# Substitutions in a minibinder against ThiS

The binder covered a patch of strands and loops on the sulfur carrier protein ThiS from Alteromonadaceae, where hydrophobic side chains lay among polar ones. All structures and outcomes described here were computed, and none was measured in an experiment.

Target sequence: MLKQYRGNTMNILCNGDKLTLPEGSLLADAISDYLQQTPSVAVAVNQTIIPASQWQHYKLQPDDAVELFTLVAGG

Starting binder, 85 residues: SMELKKEIKKYAKLINAFIAKFFGDMHLEEIERMIDNKNFSREELRMLLKRLKLFLTQIRRGEISPKGAKEVFETFYNIVKAYPQ

Predicted complex (target, then binder):
Amino acid sequence: MLKQYRGNTMNILCNGDKLTLPEGSLLADAISDYLQQTPSVAVAVNQTIIPASQWQHYKLQPDDAVELFTLVAGG
Amino acid sequence: SMELKKEIKKYAKLINAFIAKFFGDMHLEEIERMIDNKNFSREELRMLLKRLKLFLTQIRRGEISPKGAKEVFETFYNIVKAYPQ
Repeated sequence: MLKQYRGNTMNILCNGDKLTLPEGSLLADAISDYLQQTPSVAVAVNQTIIPASQWQHYKLQPDDAVELFTLVAGG
Repeated sequence: SMELKKEIKKYAKLINAFIAKFFGDMHLEEIERMIDNKNFSREELRMLLKRLKLFLTQIRRGEISPKGAKEVFETFYNIVKAYPQ
């Protein structure tokens, strides 16, 4: 018997790890915790780089592959 | 490796040339200096090159606006700048 979550959810990949989010989640919301720890990242969804000004408008879809790129592991 | 650094600078120049048509030069000389002088590992250089190639492809396909490209280039600049020496 499947447990039912309140509201619809979906799965995406974030740097290869599965992440469960409410359906219709925005890219900005999905990566917000990461951004607090890493001031400069390039973000791609399905190998397309998304400019920072668009993160708050980008609606994620099920199975989207999100990749965050930086060179600094926290200095 | 000098070859990876040379390729990275080649792509940075091509991307900057696109952006410069709309906004003027954006840190190109500083980026080139940092690529030459900082002690990136071979793997870090390879990863950066892969992302710059992807970025240039996006530009050439018209999949990113000039303003969006400026923002992404600034992001790469900040990533390289934040890397310790």

The binder met this surface mainly through helices 3 and 4. Each mutant was compared with the template, meaning the best design up to that point.

1. With tryptophan in place of Phe76, predicted affinity fell sharply. From helix 4, the phenylalanine had rested against target Ala42, Ile49 and Phe69. The mutant could not be placed reliably on the target, perhaps because the larger indole ring did not fit among them.

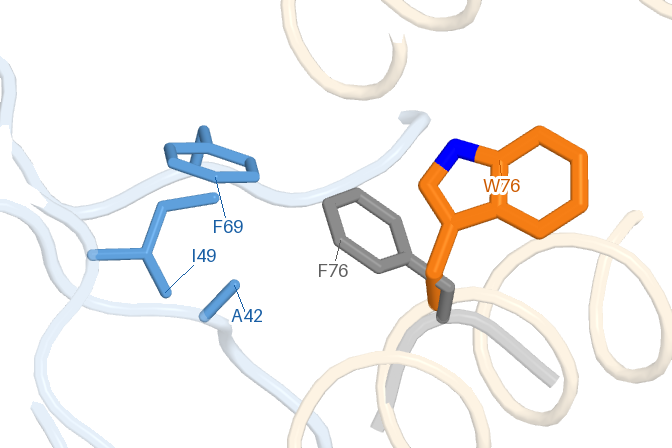
Tryptophan in place of Phe76 near target Ala42, Ile49 and Phe69, with the old side chain gray, the new one orange and target residues blue. The close-ups each come from a single predicted structure, whose polar contacts are dashed; the text goes by what most predictions agree on, which may be fewer bonds.

2. Isoleucine in place of Phe55, with glutamine in place of Glu71, sent computed binding far down. Phe55 on helix 3 had touched target Ile49, while Glu71 on helix 4 had met target Pro51 and hydrogen-bonded to Ser53. No dependable complex emerged, and the two effects could not be separated.

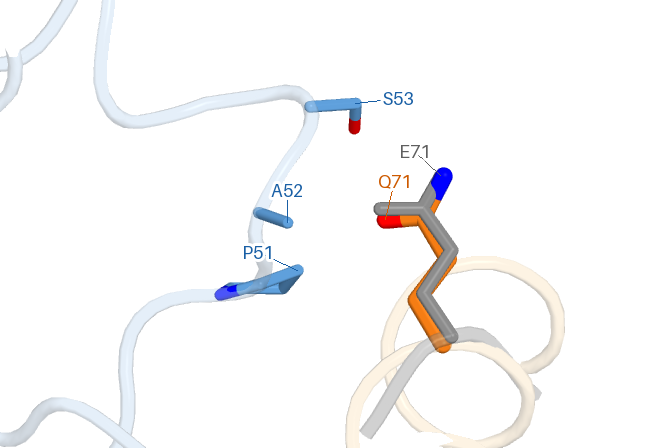
Glutamine in place of Glu71, overlaid on the template's pose, with target Pro51, Ala52 and Ser53.

3. Aspartate in place of Gly68 raised predicted affinity, and this mutant became the template. The glycine on helix 4 had only grazed target Pro51, whereas aspartate lay against it and hydrogen-bonded to target Gln54. Binder Glu71 also gained a hydrogen bond to the backbone of target Ala52, although binder Ile64 lost its hold on Pro51. The added polar contacts may explain the gain.

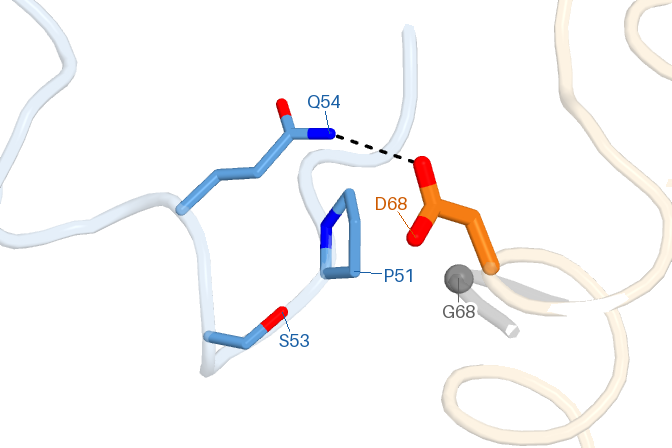
Aspartate in place of Gly68, with target Pro51, Ser53 and Gln54.

4. Glutamate in place of Gln58 brought a steep fall in predicted affinity. The glutamine on helix 3 had contacted target Thr48 and Ile49 and hydrogen-bonded to the Ile49 backbone. Glutamate has a similar shape but carries a charge and lacks the amide donor, which may be why the mutant had no convincing pose.

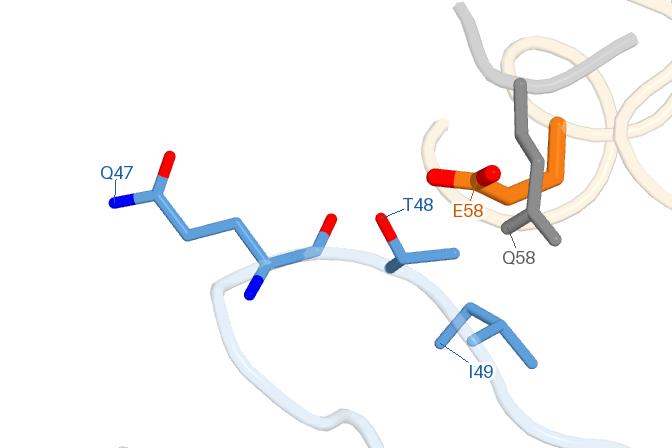
Glutamate in place of Gln58, with target Gln47, Thr48 and Ile49.

5. With glutamine in place of Asp68, computed binding went down a long way. Glutamine still touched target Pro51 but made no hydrogen bond to Gln54, and binder Glu71 lost its contacts with target Pro51 and Ala52. The shorter, charged aspartate seemed better suited to this edge.

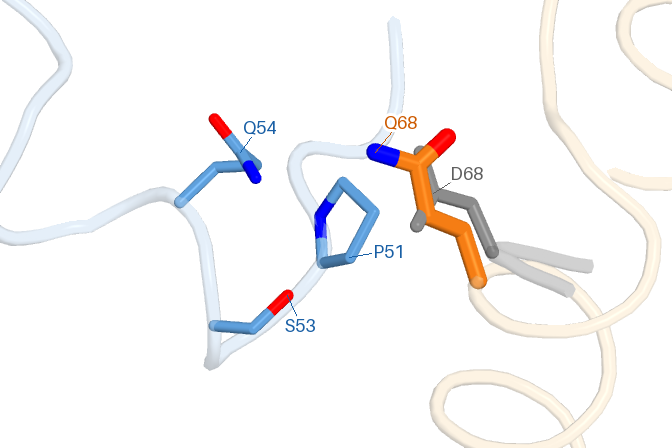
Glutamine in place of Asp68, with target Pro51, Ser53 and Gln54.

6. Leucine in place of Phe55 came with arginine in place of Thr57, and computed binding went up. Both helix 3 substitutions entered the template. Threonine had made no lasting target contact, while the long arginine hydrogen-bonded to the backbone of target Gln47. Leucine only brushed target Ile49, and binder Lys50 gained a salt bridge to target Glu67. The new polar contacts may have outweighed the lighter packing, but neither substitution was tested alone.

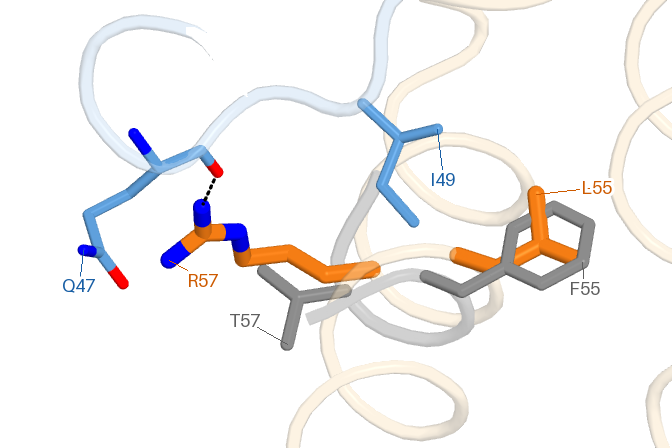
Leucine in place of Phe55 and arginine in place of Thr57, with target Gln47 and Ile49.

7. Tyrosine in place of Ile79 lowered predicted affinity greatly. From helix 4, isoleucine had reached target Ser40, Val41, Phe69, Thr70 and Leu71, of which tyrosine kept only Ser40 and Leu71. The binder shifted, and although it made some new contacts, its Phe40 and Glu44 left target Leu71. The long ring probably could not sit where the branched side chain had.

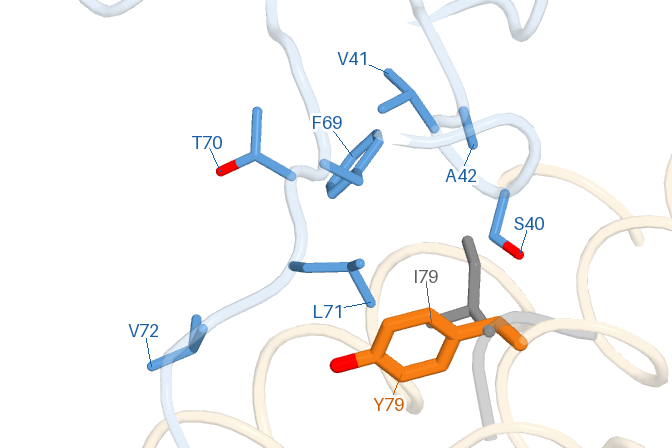
Tyrosine in place of Ile79, with target Ser40 to Ala42 and Phe69 to Val72.

8. Tyrosine in place of Phe40 left computed binding essentially unchanged, and the template was kept. Either ring at this loop position lay against target Leu71, so the hydroxyl appeared to add little. Binder Phe76 lost contact with target Phe69 at no evident cost.

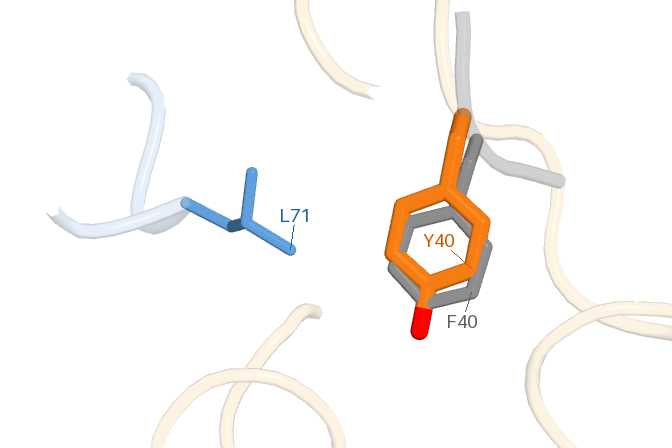
Tyrosine in place of Phe40, with target Leu71.

9. With alanine in place of Val72 and methionine in place of Thr75, predicted affinity fell steeply. On helix 4, Val72 had covered target Ile49 and Pro51, and Thr75 had met target Ala42. The mutant's position on the target was uncertain. Alanine may have left a gap, or methionine may have crowded the interface.

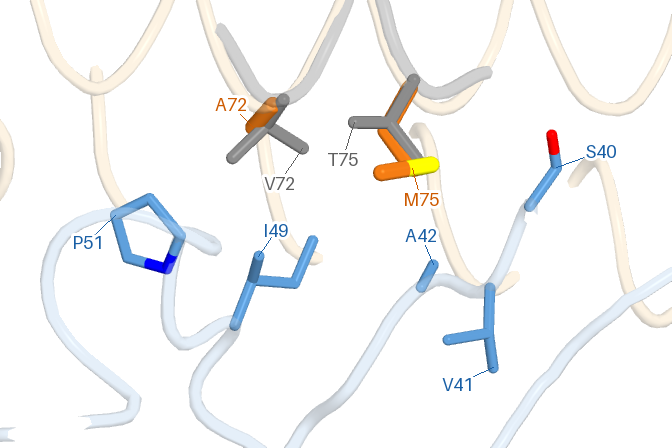
Alanine in place of Val72 and methionine in place of Thr75, with target Ser40 to Ala42, Ile49 and Pro51.

10. Glutamate in place of Met47 and tyrosine in place of Arg51, both on helix 3, took computed binding down. Glutamate kept methionine's contact with target Phe69, but put a charge beside that ring. Tyrosine gave up arginine's salt bridge to target Glu67, stayed on Phe69 and reached Ala42 and Ile49. Binder Phe76 lost target Ala42 and Phe69, suggesting that it competed with the tyrosine for space, though either substitution could have caused the fall.

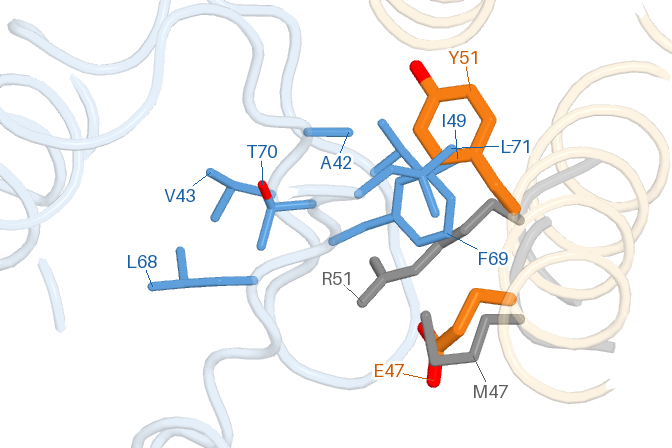
Glutamate in place of Met47 and tyrosine in place of Arg51, with target residues including Ala42, Ile49 and Phe69.

11. For tyrosine in place of Leu54 together with arginine in place of Ile64, predicted affinity fell heavily. Leu54 on helix 3 had lain against target Gln47 and Ile49, while Ile64, in a loop, had scarcely reached target Pro51. Leucine's closer contact made its replacement the likelier cause, but there was no trustworthy pose to check.

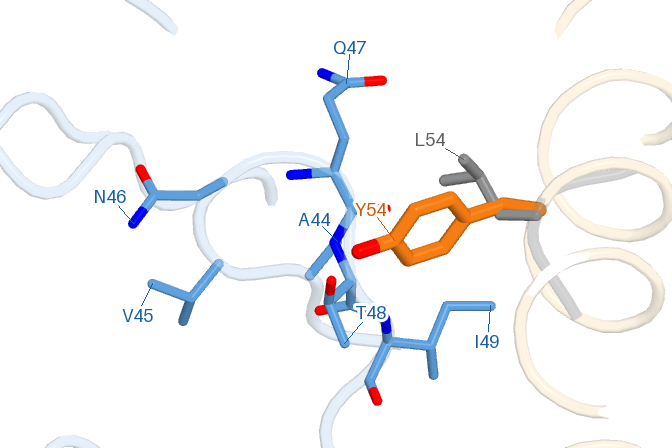
Tyrosine in place of Leu54, overlaid on the template's pose, with target Ala44 to Ile49.

12. Lysine in place of Leu54, with phenylalanine in place of Leu55, sent computed binding sharply down. No reliable complex was obtained. Phenylalanine had been accommodated at position 55 in earlier templates, so suspicion fell mainly on the lysine, which would bring a charge to where Leu54 had covered target Ile49.

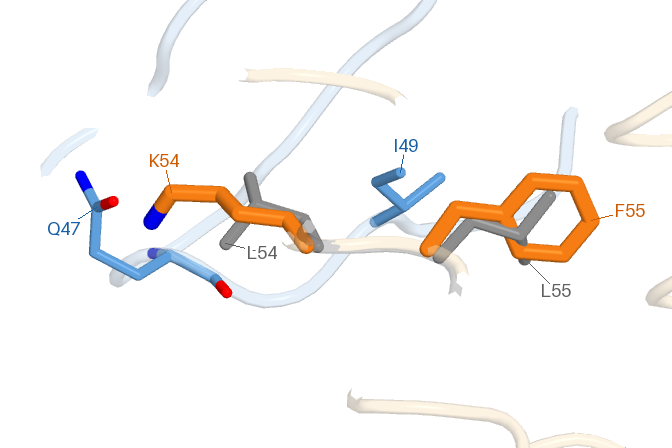
Lysine in place of Leu54 and phenylalanine in place of Leu55, overlaid on the template's pose, with target Gln47 and Ile49.

13. With arginine in place of Leu54, predicted affinity fell far, and the binding mode was again unresolved. This single substitution supported the inference that the spot beside target Gln47 and Ile49 suited a compact hydrophobic side chain better than a charged or bulky one.

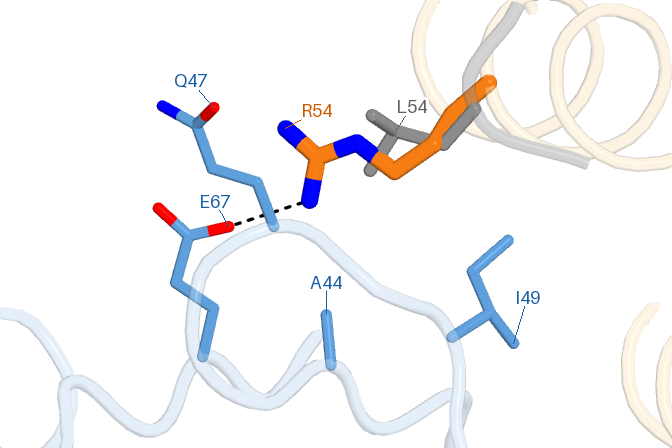
Arginine in place of Leu54, with target Ala44, Gln47, Ile49 and Glu67.

14. Phenylalanine in place of Thr75 was paired with tyrosine in place of Ile79, and computed binding went down steeply. Two rings replaced branched side chains that had fitted against target Ser40 to Ala42 and Phe69 to Leu71, and no credible pose resulted. The tyrosine had been very costly alone, so the phenylalanine's share was unclear.

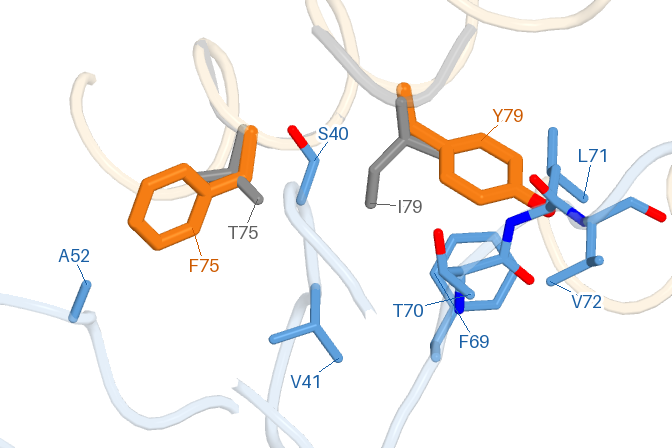
Phenylalanine in place of Thr75 and tyrosine in place of Ile79, overlaid on the template's pose, with target residues including Ser40, Val41, Phe69 and Leu71.

15. Tryptophan in place of Gln58 produced a large fall in predicted affinity. The mutant could not be positioned with confidence. Like glutamate earlier, the bulky indole presumably could not reproduce glutamine's hydrogen bond to the backbone of target Ile49.

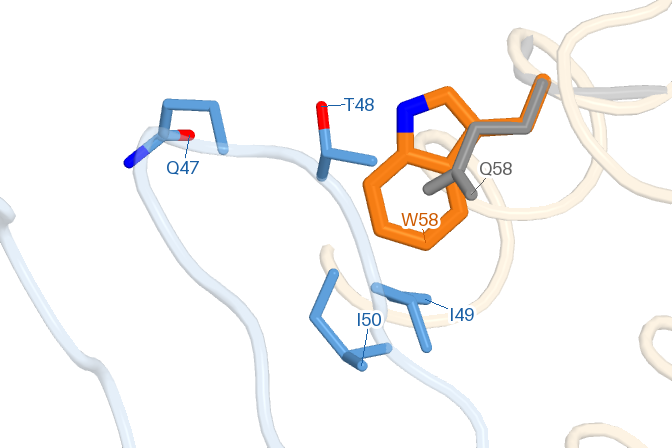
Tryptophan in place of Gln58, overlaid on the template's pose, with target Gln47 to Ile50.

16. With leucine in place of Arg51, predicted affinity rose, and the mutant became the template. Leucine gave up the salt bridge to target Glu67 and settled against Ala42, Ile49 and Phe69, while binder Lys50 still paired with Glu67. Binder Met47 gained target Thr70 and Leu71, although binder Asp68 lost its hydrogen bond to target Gln54. Tyrosine had reached the same hydrophobic patch in mutant 10, so leucine's smaller size may have mattered, but the accompanying glutamate clouded that comparison.

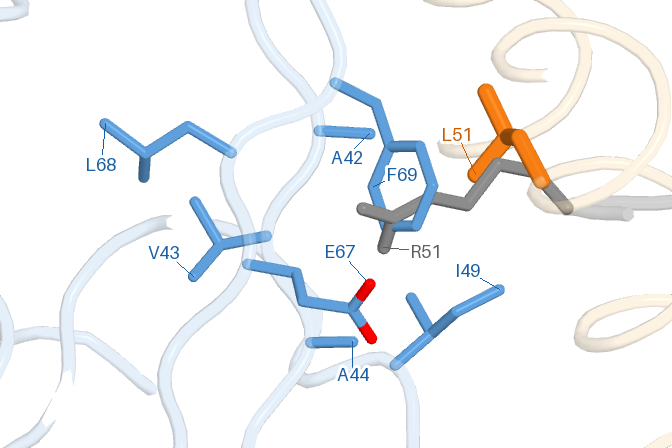
Leucine in place of Arg51, with target residues including Ala42, Ile49, Glu67 and Phe69.

The best design was mutant 16, whose predicted affinity was far above that of the start. It carried leucine in place of Arg51, leucine in place of Phe55, arginine in place of Thr57 and aspartate in place of Gly68.

Final binder: SMELKKEIKKYAKLINAFIAKFFGDMHLEEIERMIDNKNFSREELRMLLKLLKLLLRQIRRGEISPKDAKEVFETFYNIVKAYPQ

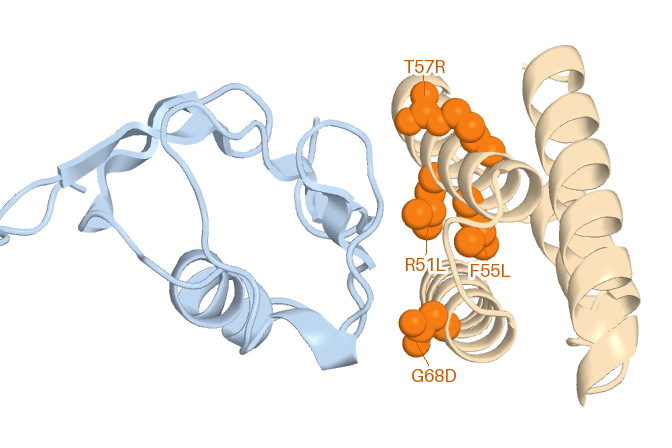
The whole final complex, with the target pale blue, the binder pale orange and side chains that differ from the start as orange spheres.

Overall, the predictions favored medium-sized aliphatic side chains over the target's hydrophobic surface: binder Leu51 against Ala42, Ile49 and Phe69, binder Leu54 against Ile49, and binder Ile79 against Leu71. Binder Met47, Leu55, Val72 and Thr75 extended this packing, though none was varied alone. Around it, the favored design kept polar partners, with Gln58 bonded to the backbone of target Ile49, Arg57 to that of target Gln47, and Lys50 paired with target Glu67. Beside target Pro51, aspartate was preferred to glycine or glutamine at binder position 68, while position 40 accepted phenylalanine or tyrosine. The predictions argued against larger rings at binder positions 76 and 79, positive charge at 54, and trading the amide of Gln58 for an acid or a bulky ring.